Engineer: A glutamate sits among the leucines on one helix of our target, a DUF4388 domain-containing protein from Bacteroidia, and a 94-residue minibinder is modelled against it.

The target sequence is MKKFAANYLVSDSGIFLKNGIVVANDDGTVVEFIDTEGDLREIAQLLFFNGILITNCRFVKTPSDLPRHRSGDCLKSLIIRLVAELNEVTILNLIETGIQIQSQFPGMTIPEILLEITNFLLIDGKYSRQIVPGIFLLTGVNLTDLHFTPKSKLKKIL

The starting binder is GKKYSKRYLRRLLDKASYVVDEFDRDAKSYIRSGRKSKISESDVEKFTKNARSTLRKYKKRIDEGDEDVADEVISFLRKLLAQLAIMFILAFSS

Co-folded model of the target and the binder:
């Protein structure tokens, strides 16, 4: 098992922790989140990163028909199916999409934006094939106001 | 490169038109029901009007036999789908 920390941890389930820890298997599967309450000094063998750790939920491989739910869920399914017909791997570049949302709503922070993007990619509690599972580090952000900058980069660390 | 038939491009444009129409209907219904949205009916109207105008333009060019439009259409559709995803997020976010 590996333990990672950063200035902030954001999960696709809406967890947002200052100096949070993600514990993961070697394949990138999240085992647990640890809220340090901002205190990391007593944790041995911890890899600390400057930035925001982002976990994508487990990529759900089980076959599923995307059931019609509310009108919004049906519309997501239509958008995703059209993307698949264009032979696209993804319709969303996380950084570009996040910057576009931020520019239109300067009051939204990175955790809020990421939650909304993740919710768009969930259909009936299941992840579309466009979610990349793993543990990612977002760098080049403003850690004071939690905003993207032109230097923002996303790197897979597990 | 890759070549696309006129029939295929027209089908993609028709599907995109259908999705734009569904977004228009669903977003306006959501806003009119009094639910909280980050965008207004005016924002929806402006987006869908611009999308429909461009879709109509490409359908016309394909129907008139413009054989060199394929890369432009595919590039537009990719941008439109990204914009639809953002509009969806803004329309239906809580």
């Amino acid at each position: 098992m590996k333990k990672f920390a950063a200035n902030y941890l954001v999960s696709d389930s809406g967890i947002f922790l200052k100096n949070g820890i993600v514990v993961a298997n070697d394949d990138g599967t999240v085992v647990e989140f640890i809220d340090t309450e901002g205190d990391l000094r007593e944790i041995a063998q911890l890899l600390f990163f400057n930035g925001i750790l982002i976990t994508n939920c487990r990529f759900v491989k089980t076959p599923s028909d995307l059931p019609r739910h509310r009108s919004g869920d049906c519309l997501k399914s239509l958008i995703i199916r059209l993307v698949a017909e264009l032979n696209e791997v993804t319709i969303l570049n996380l950084i570009e999409t996040g910057i576009q949302i931020q520019s239109q709503f300067p009051g939204m922070t990175i955790p809020e934006i990421l939650l909304e993007i993740t919710n768009f990619l969930l259909i009936d509690g299941k992840y579309s094939r466009q979610i990349v599972p793993g543990i990612f580090l977002l760098t080049g952000v403003n850690l004071t106001d939690l905003h993207f900058t032109p230097k923002s980069k996303l790197k897979k660390i597990l | 490169g890759k070549k696309y038939s006129k029939r295929y491009l027209r089908r993609l444009l028709d599907k995109a038109s259908y999705v734009v129409d569904e977004f228009d209907r669903d977003a306006k219904s959501y806003i009119r029901s009094g639910r909280k949205s980050k965008i207004s009916e005016s924002d929806v109207e402006k987006f869908t009007k611009n999308a429909r105008s461009t879709l109509r333009k490409y359908k016309k060019r394909i129907d008139e036999g413009d054989e060199d439009v394929a890369d432009e259409v595919i590039s537009f559709l990719r941008k439109l789908l990204a914009q639809l995803a953002i509009m969806f997020i803004l329309a239906f976010s809580s």

How do they meet?

Analyst: That glutamate, target E85, forms a salt bridge with K15 on the binder's first helix. The binder's third helix lies along a largely hydrophobic surface that includes target L82, L86, I101 and F120. Every structure and outcome here is computed, and none is measured.

Engineer: What happens with E22Q in the binder's first helix and I86L in its third?

Analyst: The variant scores below the starting design. Binder E22 only grazes target L75 and L78, while I86 rests on target T97 and Q100. No reliable pose emerges for the variant, so the lost charge and the altered branching cannot be told apart.

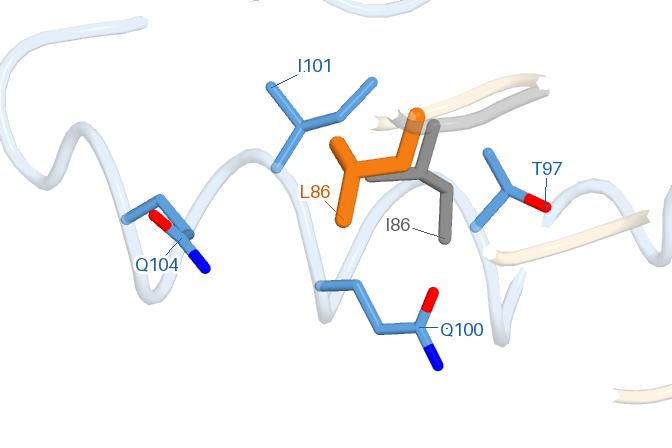
Binder edit I86L beside target T97, Q100, I101 and Q104, with the old side chain gray, the new one orange and target residues blue. The close-ups each come from a single predicted structure, whose polar contacts are dashed; the discussion ignores those that don't recur across predictions.

Engineer: And L84W with F88D, both in the third helix?

Analyst: Predicted affinity is far lower. Binder L84 just brushes target I79, but F88 lies against target L75, K76 and F120. Putting a carboxylate on that greasy patch may be costly, as may the tryptophan's bulk, though the variant has no dependable pose to check.

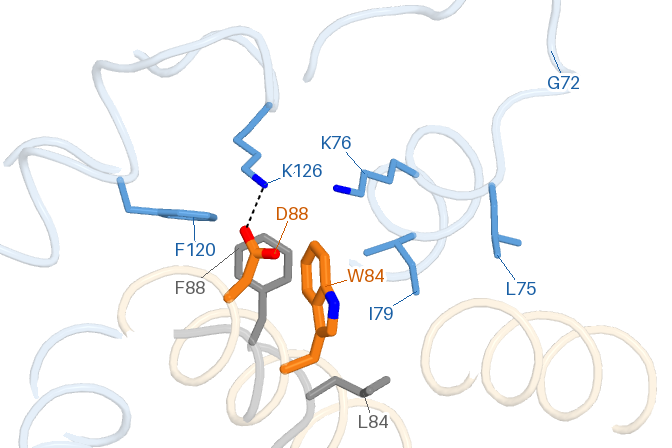
Binder edits F88D and L84W near target L75, K76, I79 and F120.

Engineer: What about I89D, one position along?

Analyst: It ranks far higher and becomes the parent sequence. Binder I89 sits against target I101, I117 and F120, whereas the aspartate holds no consistent contact. The binder shifts: its A85 leaves target F120, I74 and R78 reach target L86, and R78 hydrogen-bonds to target N87. The benefit may come from this new seating, since the aspartate's own contacts do not explain it.

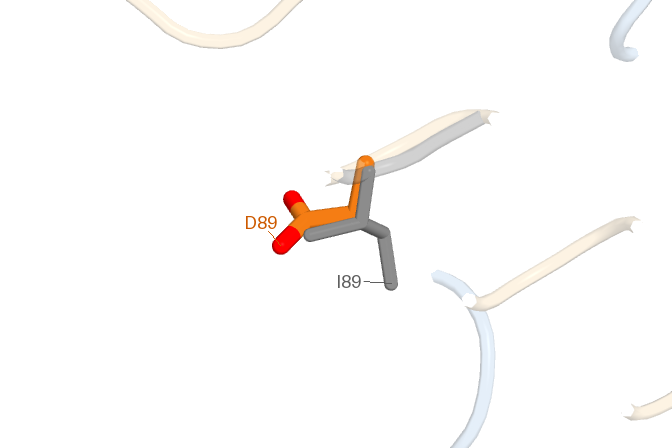
Binder edit I89D, with the old binder laid onto the new pose and no target residue close enough to draw.

Engineer: How does A85V fare in the same helix?

Analyst: It scores about level with the parent sequence and is not kept. Alanine and valine both touch target Q104 and F105, so the extra methyl groups seem to fit without adding much.

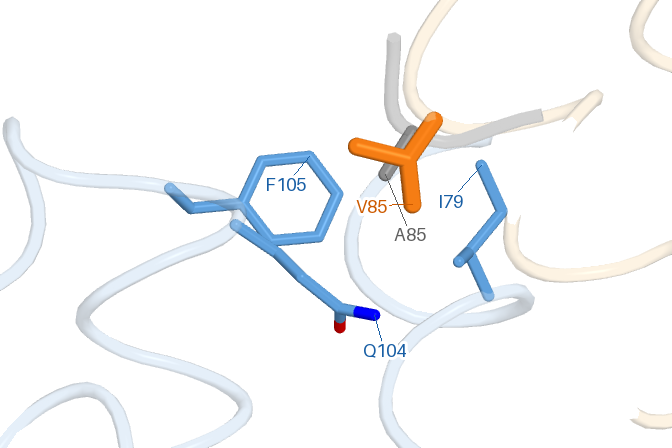
Binder edit A85V near target I79, Q104 and F105.

Engineer: Staying on that helix, what do K79I and F88Y do?

Analyst: The pair is expected to reduce affinity sharply. Binder K79 has no regular partner, while F88 now meets target L75, K76 and F105. A tyrosine hydroxyl might be hard to accommodate there, but with two edits and no trustworthy pose, that is a guess.

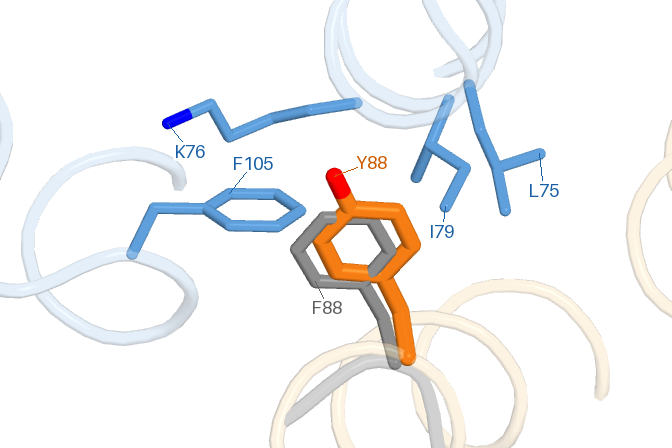
Binder edit F88Y near target L75, K76, I79 and F105, with the variant laid onto the earlier design's pose.

Engineer: And L77P, also in the third helix?

Analyst: That variant ranks far lower, and its placement is uncertain. Binder L77 leans on target L86. Proline shortens that hydrophobic side chain and removes a backbone hydrogen-bond donor, so it may disturb both the contact and the local helix.

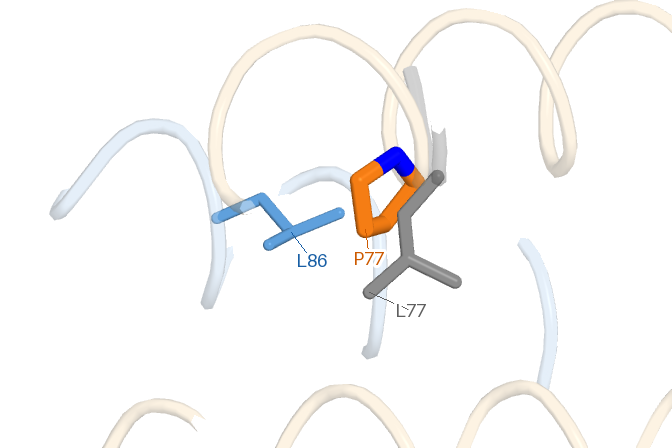
Binder edit L77P beside target L86.

Engineer: What about Y18R in the first helix with A85E in the third?

Analyst: It scores far below the parent sequence. Binder Y18 covers target L78, and A85 sits against target Q104 and F105. Both edits bring charge to largely nonpolar contacts, which plausibly hurts, but no clear pose shows which matters more.

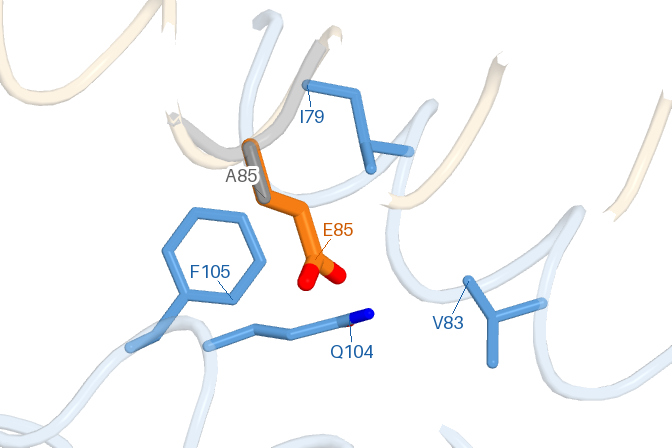
Binder edit A85E near target I79, V83, Q104 and F105, with the variant laid onto the earlier design's pose.

Engineer: And D14P in the first helix with F88L?

Analyst: Predicted affinity is essentially unchanged, and the parent sequence stays. Binder position 14 makes no lasting target contact with either residue. L88 keeps target L75 but gives up K76 and F105, while binder D26 also reaches target L75. An aromatic ring therefore seems dispensable at 88, at least in this pairing.

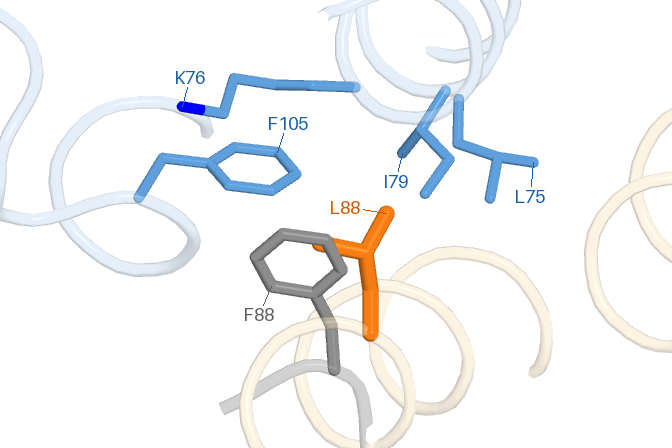
Binder edit F88L near target L75, K76, I79 and F105.

Engineer: How does K15E, in the first helix, compare?

Analyst: It is expected to reduce affinity greatly. Binder K15 touches target L82 and pairs with target E85. Glutamate keeps the L82 contact but replaces the salt bridge with two negative charges close together. The pose moves, and binder F88 loses target F105. As this edit comes alone, the charge reversal is the likely cause.

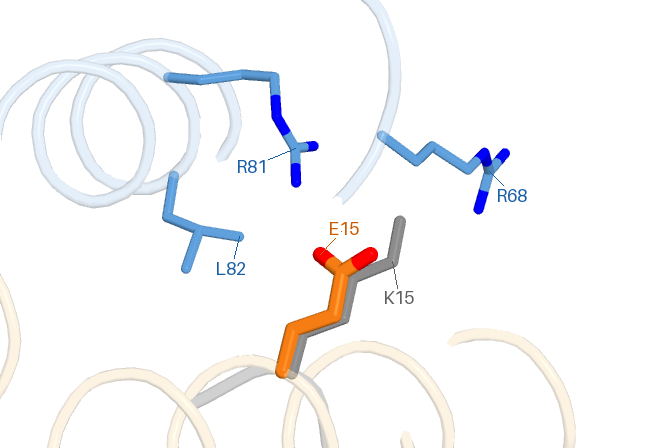
Binder edit K15E near target R68, R81 and L82, with the old binder laid onto the new pose.

Engineer: What if K79I comes with Q83K, a helical turn away?

Analyst: This variant scores above the parent sequence and replaces it. Neither old residue has a steady target partner. In a shifted pose, binder I79 lies against target N93 and E96, while K83 hydrogen-bonds to target Q100 and runs alongside Q100 and I101. Lysine offers both a nonpolar stem and a donor at its tip, which may suit this mixed surface, though the pair shares the credit.

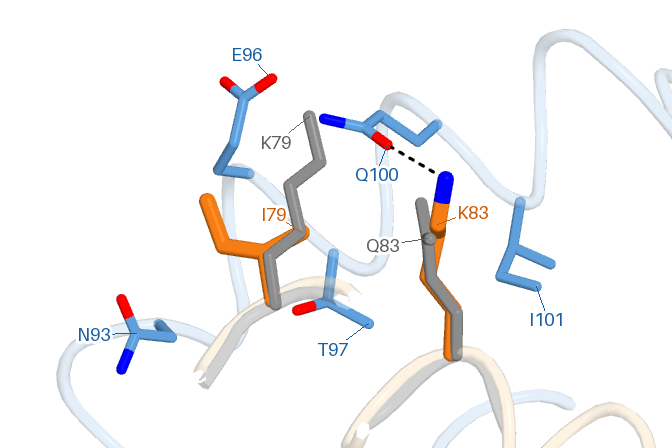
Binder edits Q83K and K79I near target N93, E96, T97, Q100 and I101, with the old binder laid onto the new pose.

Engineer: And L81P with A82L, between those two?

Analyst: They are expected to enhance affinity, and both join the parent sequence. Binder P81 keeps the leucine's contacts with target L82 and V83 but lets go of L86, which binder Y4 now reaches. At binder position 82, alanine touches only target T97, while leucine adds V83 and N93. Filling that space may outweigh proline's usual cost in a helix, but neither edit is isolated.

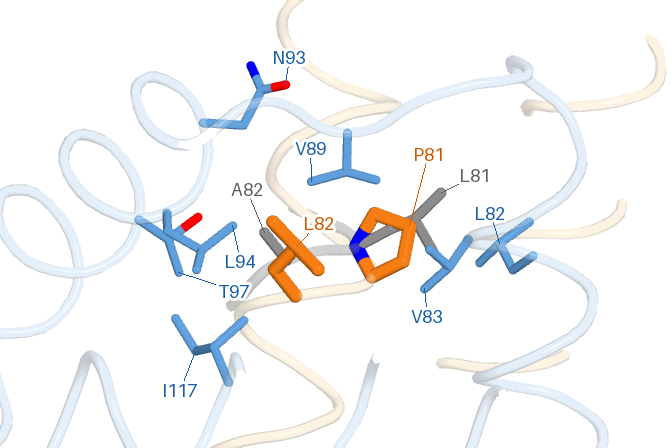
Binder edits A82L and L81P near target L82, V83, N93 and T97.

Engineer: What about L12V in the first helix and L90F in the third?

Analyst: Predicted affinity is much lower. Binder L12 spans target E85 and L86, but the shorter valine reaches only E85. Binder L90 touches target F105 and M108, while phenylalanine keeps only M108. The pose also shifts. Leucine's shape may fit better at either position or both.

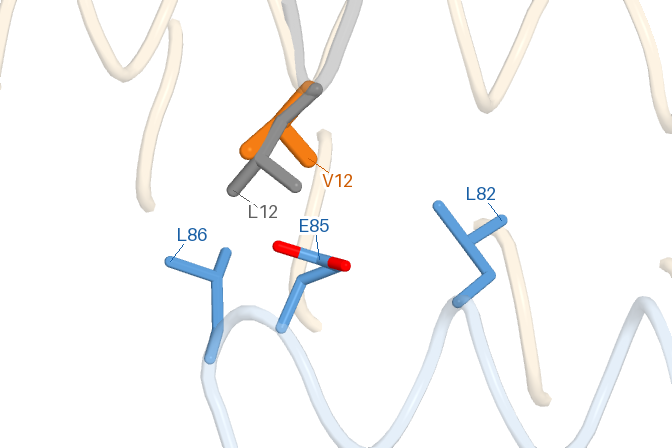
Binder edit L12V near target L82, E85 and L86.

Engineer: And M87Y in the third helix?

Analyst: It ranks far lower. Binder M87 now rests on target F105. Flexible methionine may adapt to that ring where a rigid, hydroxyl-tipped tyrosine cannot, although the variant yields no convincing pose to confirm this.

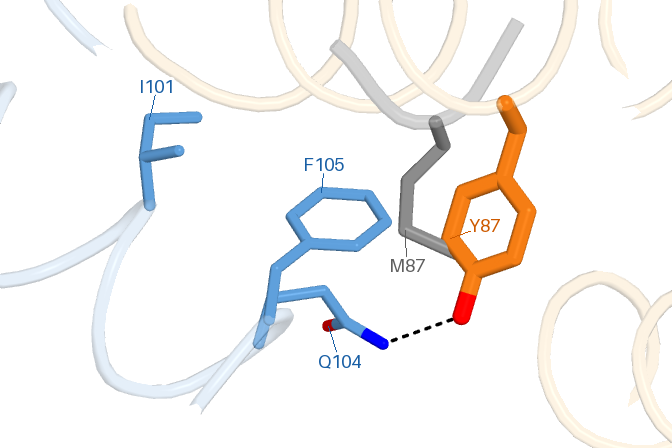
Binder edit M87Y near target I101, Q104 and F105.

Engineer: What does K83Q do, restoring the glutamine?

Analyst: It scores below the parent sequence. Binder Q83 still touches target I101 but loses the lysine's packing and hydrogen bond with Q100, while binder I79 trades target N93 for Q100. This isolates the lysine as a contributor, probably through its longer reach.

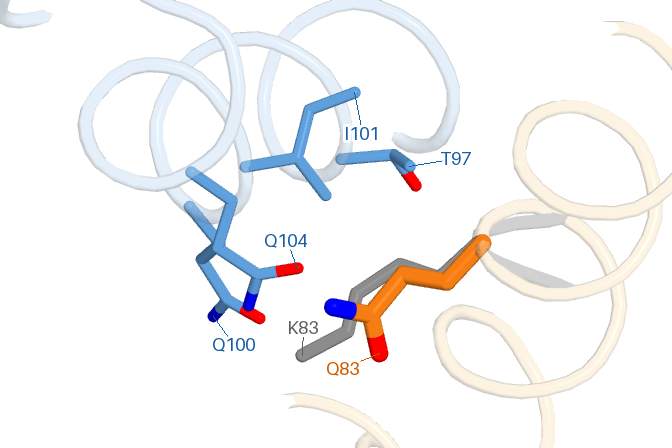
Binder edit K83Q near target T97, Q100, I101 and Q104.

Engineer: And A16V in the first helix with P81V?

Analyst: Together they are expected to reduce affinity substantially. Binder V16 touches target L82 just as alanine does, and V81 adds target L86 to proline's contacts with L82 and V83. Yet binder Y4 loses target L86, Y8 loses its hydrogen bond to the backbone of target E85, and L12 no longer lies against E85. Either valine may crowd the first helix away from its partners.

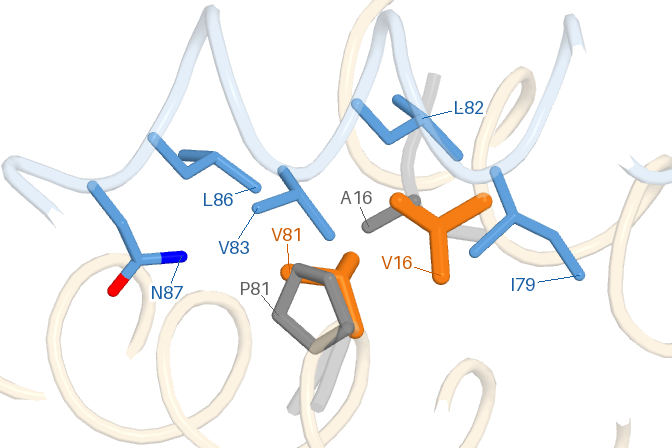
Binder edits P81V and A16V near target I79, L82, V83, L86 and N87.

Engineer: Which design comes out best overall?

Analyst: The one carrying K79I, L81P, A82L, Q83K and I89D. It ranks far higher than the start, and its interface is predicted with confidence.

Its sequence is GKKYSKRYLRRLLDKASYVVDEFDRDAKSYIRSGRKSKISESDVEKFTKNARSTLRKYKKRIDEGDEDVADEVISFLRILPLKLAIMFDLAFSS

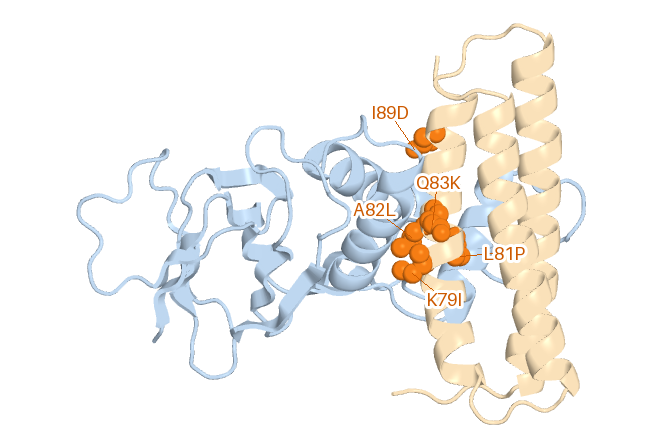
The final complex, with the target pale blue, the binder pale orange and side chains that differ from the start as orange spheres.

Engineer: So what does this target want from a binder?

Analyst: The predictions favor a positive charge at binder position 15 for target E85, a lysine at 83 for target Q100 and I101, and flexible methionine at 87 against target F105. Around these they favor nonpolar side chains: leucines at binder 12 and 90, phenylalanine or leucine at 88 for target L75, and I79 and the P81 and L82 pair along target V83, N93 and T97. That evidence comes from paired edits, so it is less certain. Aspartate is preferred to isoleucine at binder 89, seemingly for the pose it allows, even though it ends up near the like charge of target E116.

They disfavor glutamate at binder 15, proline at 77 and tyrosine at 87. More tentatively, they argue against charges at binder 18, 85 or 88, and against valines at 16 and 81 together.